Engineer: The target is an EthD domain-containing protein from Actinomycetota: MFKAVVLWERAPDADWYARHTELCKQVPGVTFRAGRILGSPAGKPDREQYAEFEFADRESFDRGMSSMEMGAAVEDGQTQGIPFHVYFVEVA

The starting nanobody, numbered sequentially along its chain: QVQLQESGGGLVQAGGSLRLSCAASGSLNDYSVMGWYRQAPGKQRELLASISSSGVTGYADSVKDRFTISRDNAKNTVYLQINSLKPEDTAVYYCNSIDTDENGLLLLYWGQGTQVTVSS

Analyst: Every structure and binding effect here is a computed prediction, not a measurement.

Engineer: In the binder's CDR1, Asp30 has no lasting target contact and Tyr31 rests against the target's Phe88. Does D30E+Y31F damage binding?

Analyst: It doesn't; predicted binding is stable, and the starting design remains the parent. Glu30 also finds no partner, while Phe31 still meets Phe88, suggesting that this contact doesn't need the tyrosine hydroxyl.

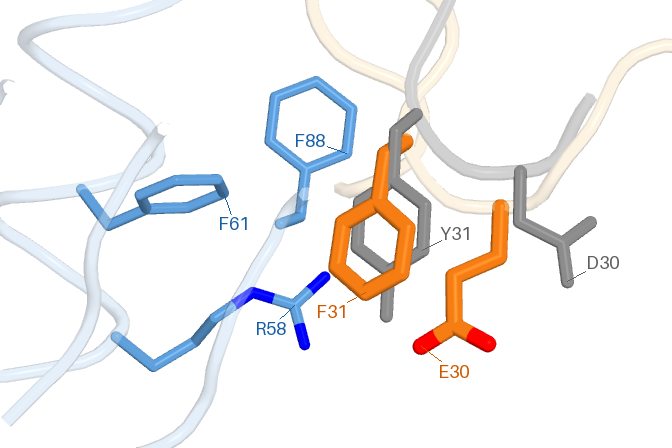
D30E+Y31F near the target's Arg58, Phe61 and Phe88, with old side chains gray, new ones orange and target residues blue. The close-ups each come from a single predicted structure, whose polar contacts are dashed; the discussion ignores those that don't recur across predictions.

Engineer: Asn103 in CDR3 makes backbone hydrogen bonds with the target's strand at His85 and Tyr87. What's the outcome of N103S?

Analyst: No meaningful shift is predicted, so the parent stays. Ser103 keeps both bonds, probably because they rely on its main chain.

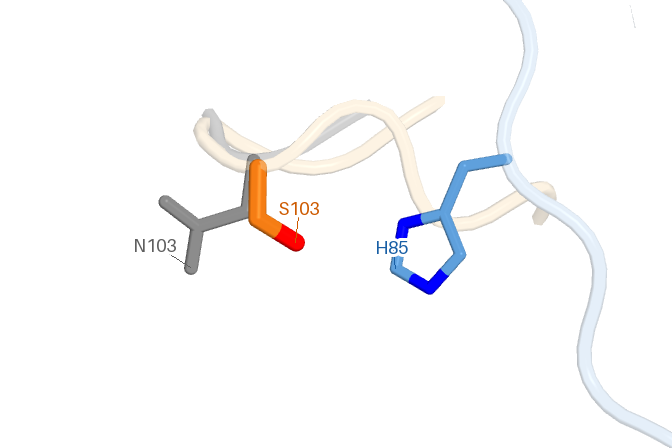
N103S beside the target's His85.

Engineer: CDR3's Leu106 nestles among the target's Val74, Gln78, Phe84 and Val86, pairing backbones with Phe84. Would L106Y be a gain or a loss?

Analyst: A predicted loss. Tyr106 keeps those contacts, but the binder's Ile98 leaves the target's Val74 and its Leu105 leaves Pro83. Despite new contacts elsewhere, the larger ring may unsettle the loop.

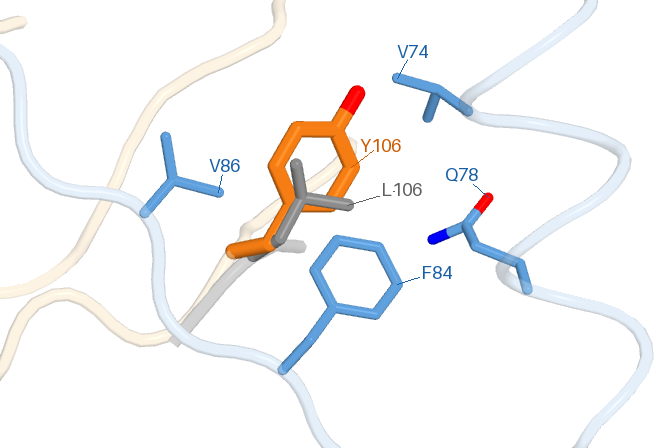
L106Y among the target's Val74, Gln78, Phe84 and Val86.

Engineer: Back at the binder's Tyr31, against the target's Phe88, does Y31I reduce the hold?

Analyst: Yes, the modelled hold is reduced. Ile31 still reaches Phe88, but the binder's Leu106 slips off the target's Val74 and Gln78. A branched side chain may seat the binder less well than a flat ring.

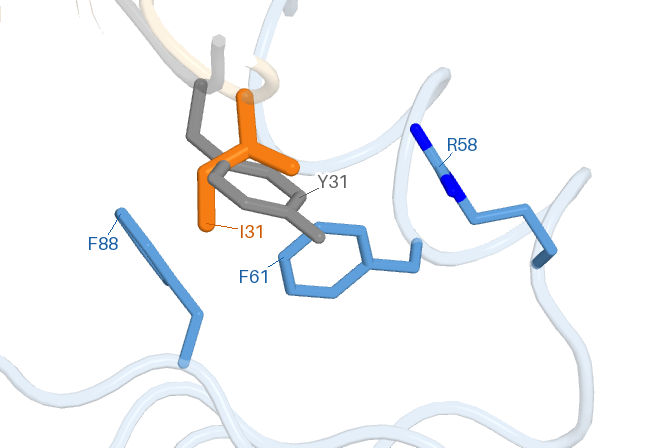
Y31I near the target's Arg58, Phe61 and Phe88.

Engineer: Does Y31I+N103A improve or spoil binding? It replaces both the ring beside the target's Phe88 and the asparagine bonded to its His85 and Tyr87.

Analyst: It is predicted to spoil it. The mutant has no reliable placement on the target, so its contacts can't be read. Y31I is already unfavorable alone, leaving alanine's role uncertain.

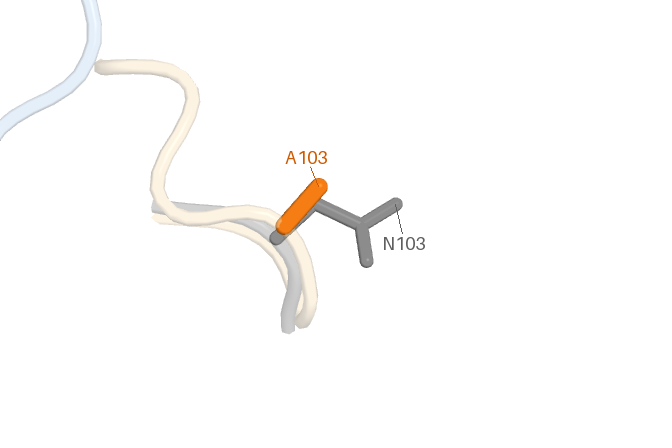
N103A, with no target residue near enough to draw.

Engineer: CDR3's Leu105 lies against the target's Pro83 and His85, with a backbone hydrogen bond to His85. Is L105I predicted to bind more strongly?

Analyst: No, it appears to bind more weakly. Ile105 keeps only the packing against His85, and neighboring Leu106 loses its backbone bond to the target's Phe84. Branching next to the main chain may disturb the pairing with that strand.

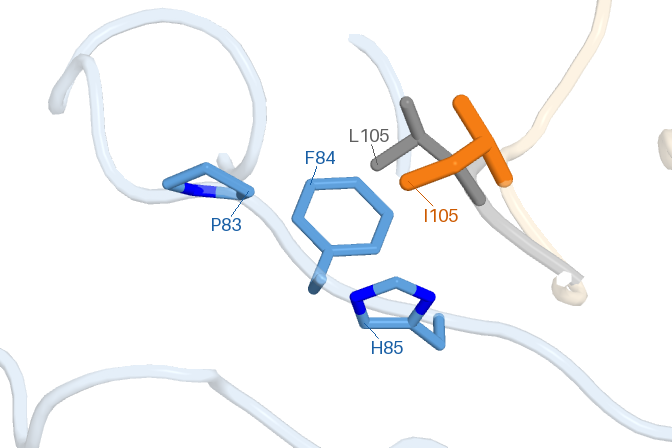
L105I beside the target's Pro83, Phe84 and His85.

Engineer: CDR2's Ser50 hydrogen-bonds to the backbone of the target's Ser66, and the binder's Asn103 bonds to His85 and Tyr87 opposite. Assess whether S50N+N103I damages binding.

Analyst: It does; predicted binding suffers. Ile103 keeps both backbone bonds, whereas Asn50 touches Ser66 without bonding, and the binder's Leu106 leaves the target's Val74. The missing hydrogen bond is a plausible cause, though neither swap is isolated.

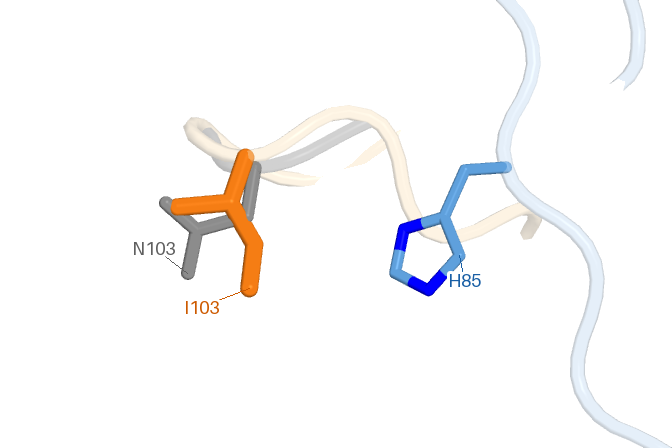
N103I beside the target's His85.

Engineer: The binder's Gly104 pairs backbones with the target's Val86, and its Leu105 covers the target's Pro83 and His85. What comes of G104L+L105R?

Analyst: A reduction in predicted binding. Leu104 adds contact with the target's Tyr87, and Arg105 forms a salt bridge with its Glu9. However, the binder's Asn103 loses its bond to Tyr87, and Ile98 and Leu106 each shed a contact. The loop may need glycine's flexibility, but either swap could be responsible.

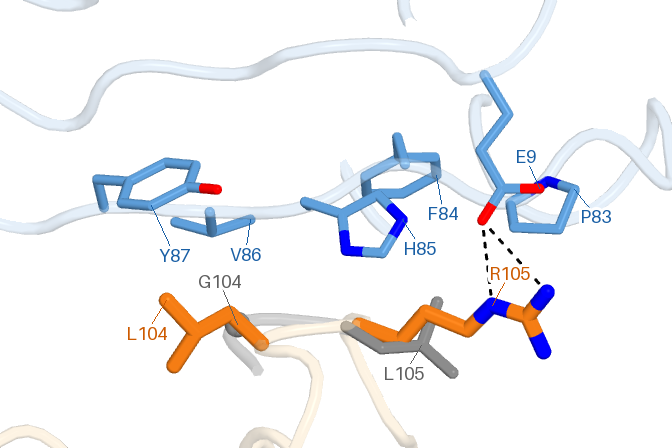
G104L+L105R with the target's Glu9 and its stretch from Pro83 to Tyr87.

Engineer: CDR3's Thr100 only grazes the target's Val86. Is T100L a gain or a loss?

Analyst: A loss, by prediction. Leu100 reaches the target's Val86 and Phe88, while the binder's Leu106 lets go of the target's Gln78. The added hydrophobic contact looks suitable, so the contacts don't clearly explain this result.

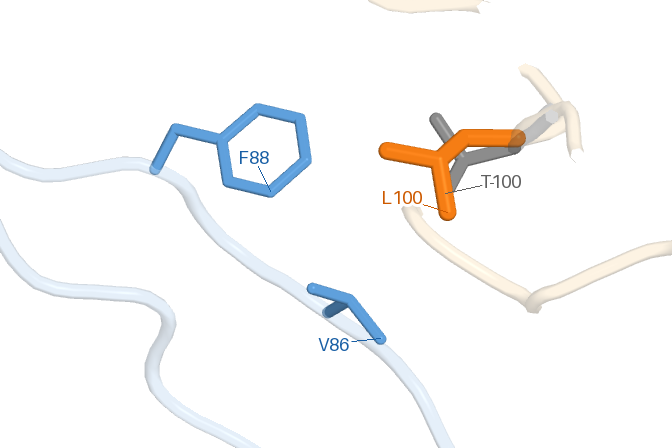
T100L beside the target's Val86 and Phe88.

Engineer: CDR2's Ser52 brushes the target's Ser66, and the binder's Leu105 sits against the target's Pro83 and His85. Does S52N+L105I weaken the hold?

Analyst: Yes, the predicted hold is greatly reduced, and no dependable bound arrangement emerges. L105I is unfavorable by itself, but this pair can't tell us what S52N does alone.

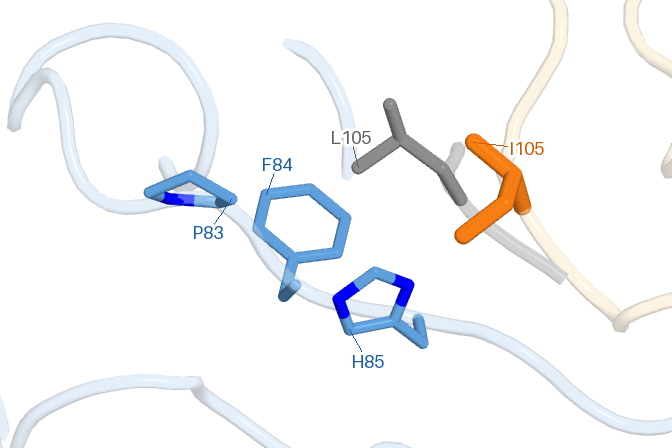
L105I near the target's Pro83, Phe84 and His85.

Engineer: In CDR2, Ser54 hydrogen-bonds to the target's Asp62, while Val56 leans on the target's Asp62 and Arg63 and makes a backbone bond with its Ser66. Does S54R+V56T improve or spoil binding?

Analyst: It is predicted to improve it, and this mutant becomes the parent. Arg54 forms a salt bridge with Asp62, though it also lies against the target's like-charged Arg58. Thr56 preserves valine's contacts, and the binder's framework Tyr37 gains a hydrogen bond to the target's Glu75. The salt bridge may outweigh the repulsion, and threonine may suit this polar helix, but their contributions can't be separated.

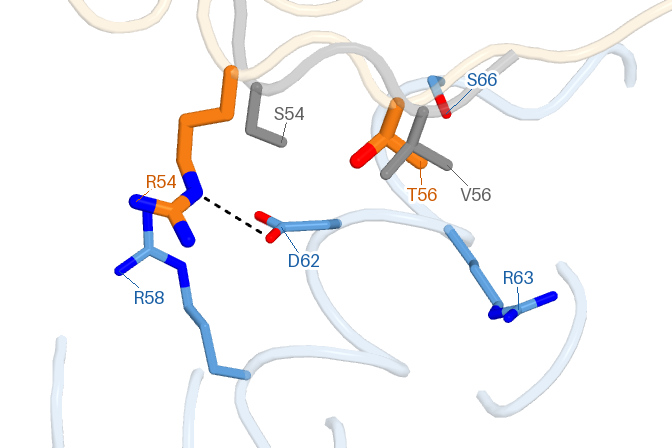
S54R+V56T beside the target's Arg58, Asp62, Arg63 and Ser66.

Engineer: In this parent, Gly104 pairs with the backbone of the target's Val86, and Leu106 touches the target's Val74, Phe84 and Val86. Is G104I+L106W predicted to bind more strongly?

Analyst: No, it appears to bind far more weakly. Ile104 meets the target's Tyr87, and Trp106 extends to its Val6, Phe53, Met65 and Met70. Yet the binder's Tyr37 loses the target's Glu75, and its Asn103 loses the bond to Tyr87. The combined bulk may push the binder out of position despite the extra contacts.

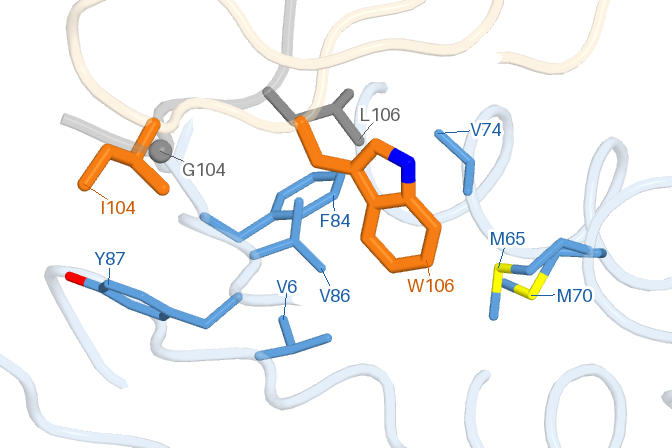
G104I+L106W among the target's Val6, Met65, Met70, Val74, Phe84, Val86 and Tyr87.

Engineer: Take the same Leu106, among the target's Val74, Phe84 and Val86. Does L106E damage binding?

Analyst: It does; predicted binding suffers badly. Glu106 keeps the backbone pairing with Phe84 but no longer reaches Val74, and the binder's Tyr37 loses its bond to the target's Glu75. Burying a charge among hydrophobic side chains is probably costly.

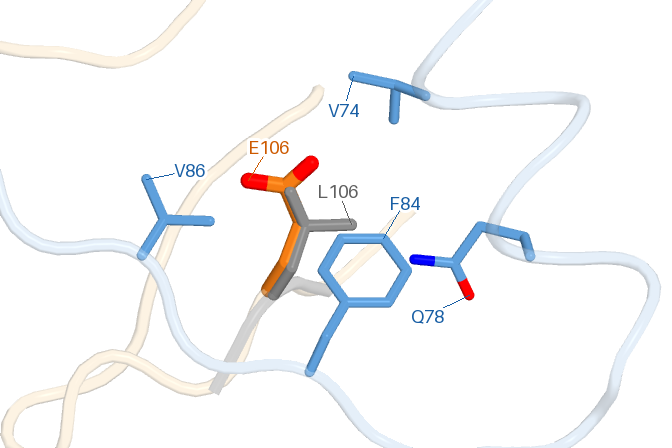
L106E near the target's Val74, Gln78, Phe84 and Val86.

Engineer: The binder's Ser52 makes only glancing contact with the target's Ser66. What's the outcome of S52N alone?

Analyst: A predicted improvement, giving a new parent. Asn52 hydrogen-bonds to the target's Asp62, probably because the longer amide can span the gap. Its earlier poor showing comes with L105I and a parent lacking Arg54 and Thr56, so context seems to matter.

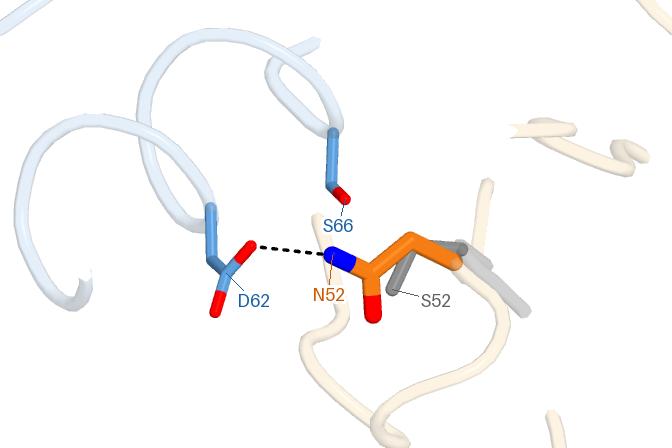
S52N beside the target's Asp62 and Ser66.

Engineer: CDR3's Leu108 rests against the target's Gln78. Would L108Q be a gain or a loss?

Analyst: Neither one, as modelled, so the parent stays. Gln108 keeps the contact and adds a hydrogen bond, and the binder's Leu106 regains Gln78. The new bond may only repay the cost of taking polar groups out of water.

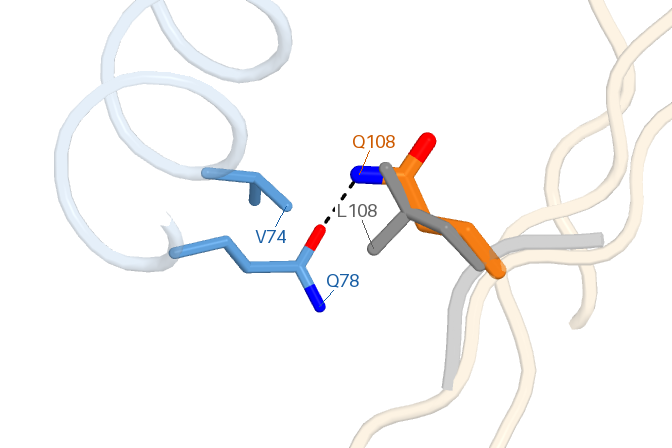
L108Q near the target's Val74 and Gln78.

Engineer: CDR2's Thr57 skims the target's Ser66, and the binder's Asn103 bonds through its backbone to the target's His85 and Tyr87. Does T57V+N103P reduce the hold?

Analyst: Yes, the computed hold drops sharply. Val57 remains marginal, while Pro103 keeps only the Tyr87 bond. Proline has no backbone hydrogen to donate and restricts the loop's shape, making it the likelier cause, though it isn't isolated.

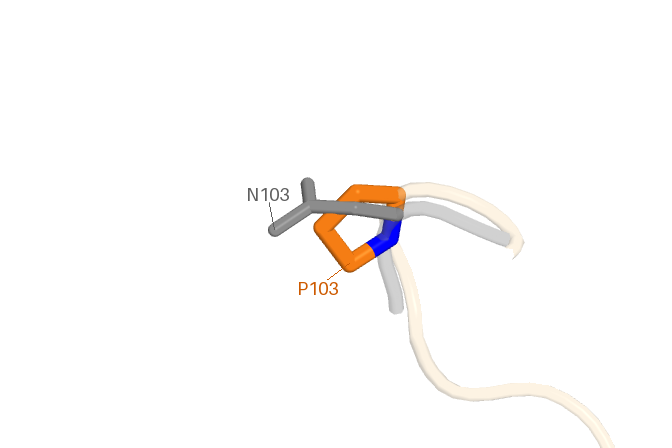
N103P, with no target residue within drawing range.

Engineer: In CDR1, Asn29 has no consistent target contact, and Tyr31 still meets the target's Phe88. Does N29S+Y31F improve or spoil binding?

Analyst: It is predicted to improve it, so both swaps carry forward. Ser29 also has no steady partner, but Phe31 now touches the target's Phe61 as well as Phe88, although the binder's Leu106 leaves the target's Val74. Closer aromatic packing may help. Still, Y31F makes little difference alongside D30E in the starting design, so Ser29 or the altered CDR2 may contribute.

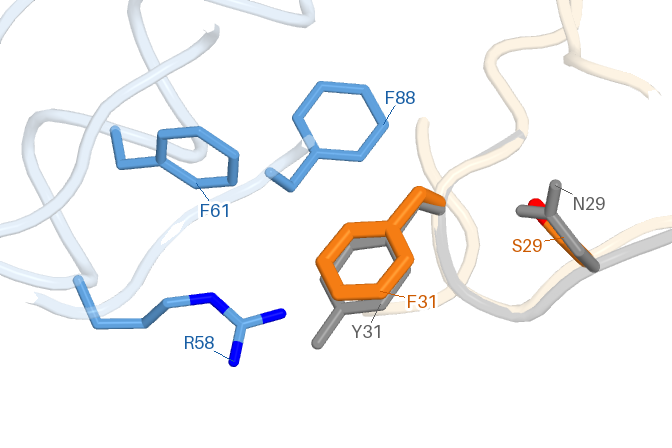
N29S+Y31F near the target's Arg58, Phe61 and Phe88.

Engineer: Which design is best overall?

Analyst: That last mutant, carrying N29S+Y31F+S52N+S54R+V56T. Its modelled interface is confident, and it is predicted to bind far better than the starting design.

Its sequence: QVQLQESGGGLVQAGGSLRLSCAASGSLSDFSVMGWYRQAPGKQRELLASINSRGTTGYADSVKDRFTISRDNAKNTVYLQINSLKPEDTAVYYCNSIDTDENGLLLLYWGQGTQVTVSS

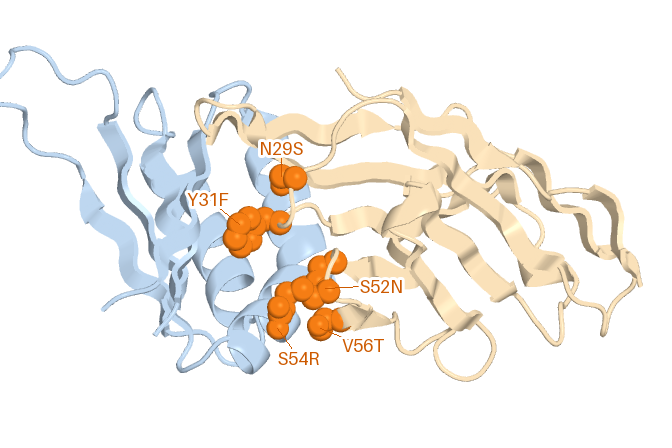
The whole final complex, with the target pale blue, the binder pale orange and side chains that differ from the start as orange spheres.

Engineer: What does this target want from a binder?

Analyst: The predictions favor a CDR3 whose backbone, from positions 103 to 106, pairs with the target's strand from Phe84 to Tyr87. That goes with asparagine or serine at 103, glycine at 104, and leucine at 105 and 106. Nearby, the binder's Ile98 covers the target's Val74, and position 108 accepts leucine or glutamine against its Gln78.

Along the target's helix at Asp62 and Ser66, they favor polar partners in CDR2: Asn52 and Arg54 engage Asp62, while Ser50 and Thr56 bond with Ser66. Binder position 31 suits an aromatic ring beside the target's Phe61 and Phe88. From the framework, Tyr37 bonds to the target's Glu75 and Leu47 meets its Met68.

They disfavor isoleucine at binder positions 31 and 105, leucine at 100, and a large ring or negative charge at 106. Proline at 103, bulk at 104 and asparagine at 50 are also suspect, though each appears only in a pair. In these models, extra contacts seldom pay when they disturb the existing fit of CDR3.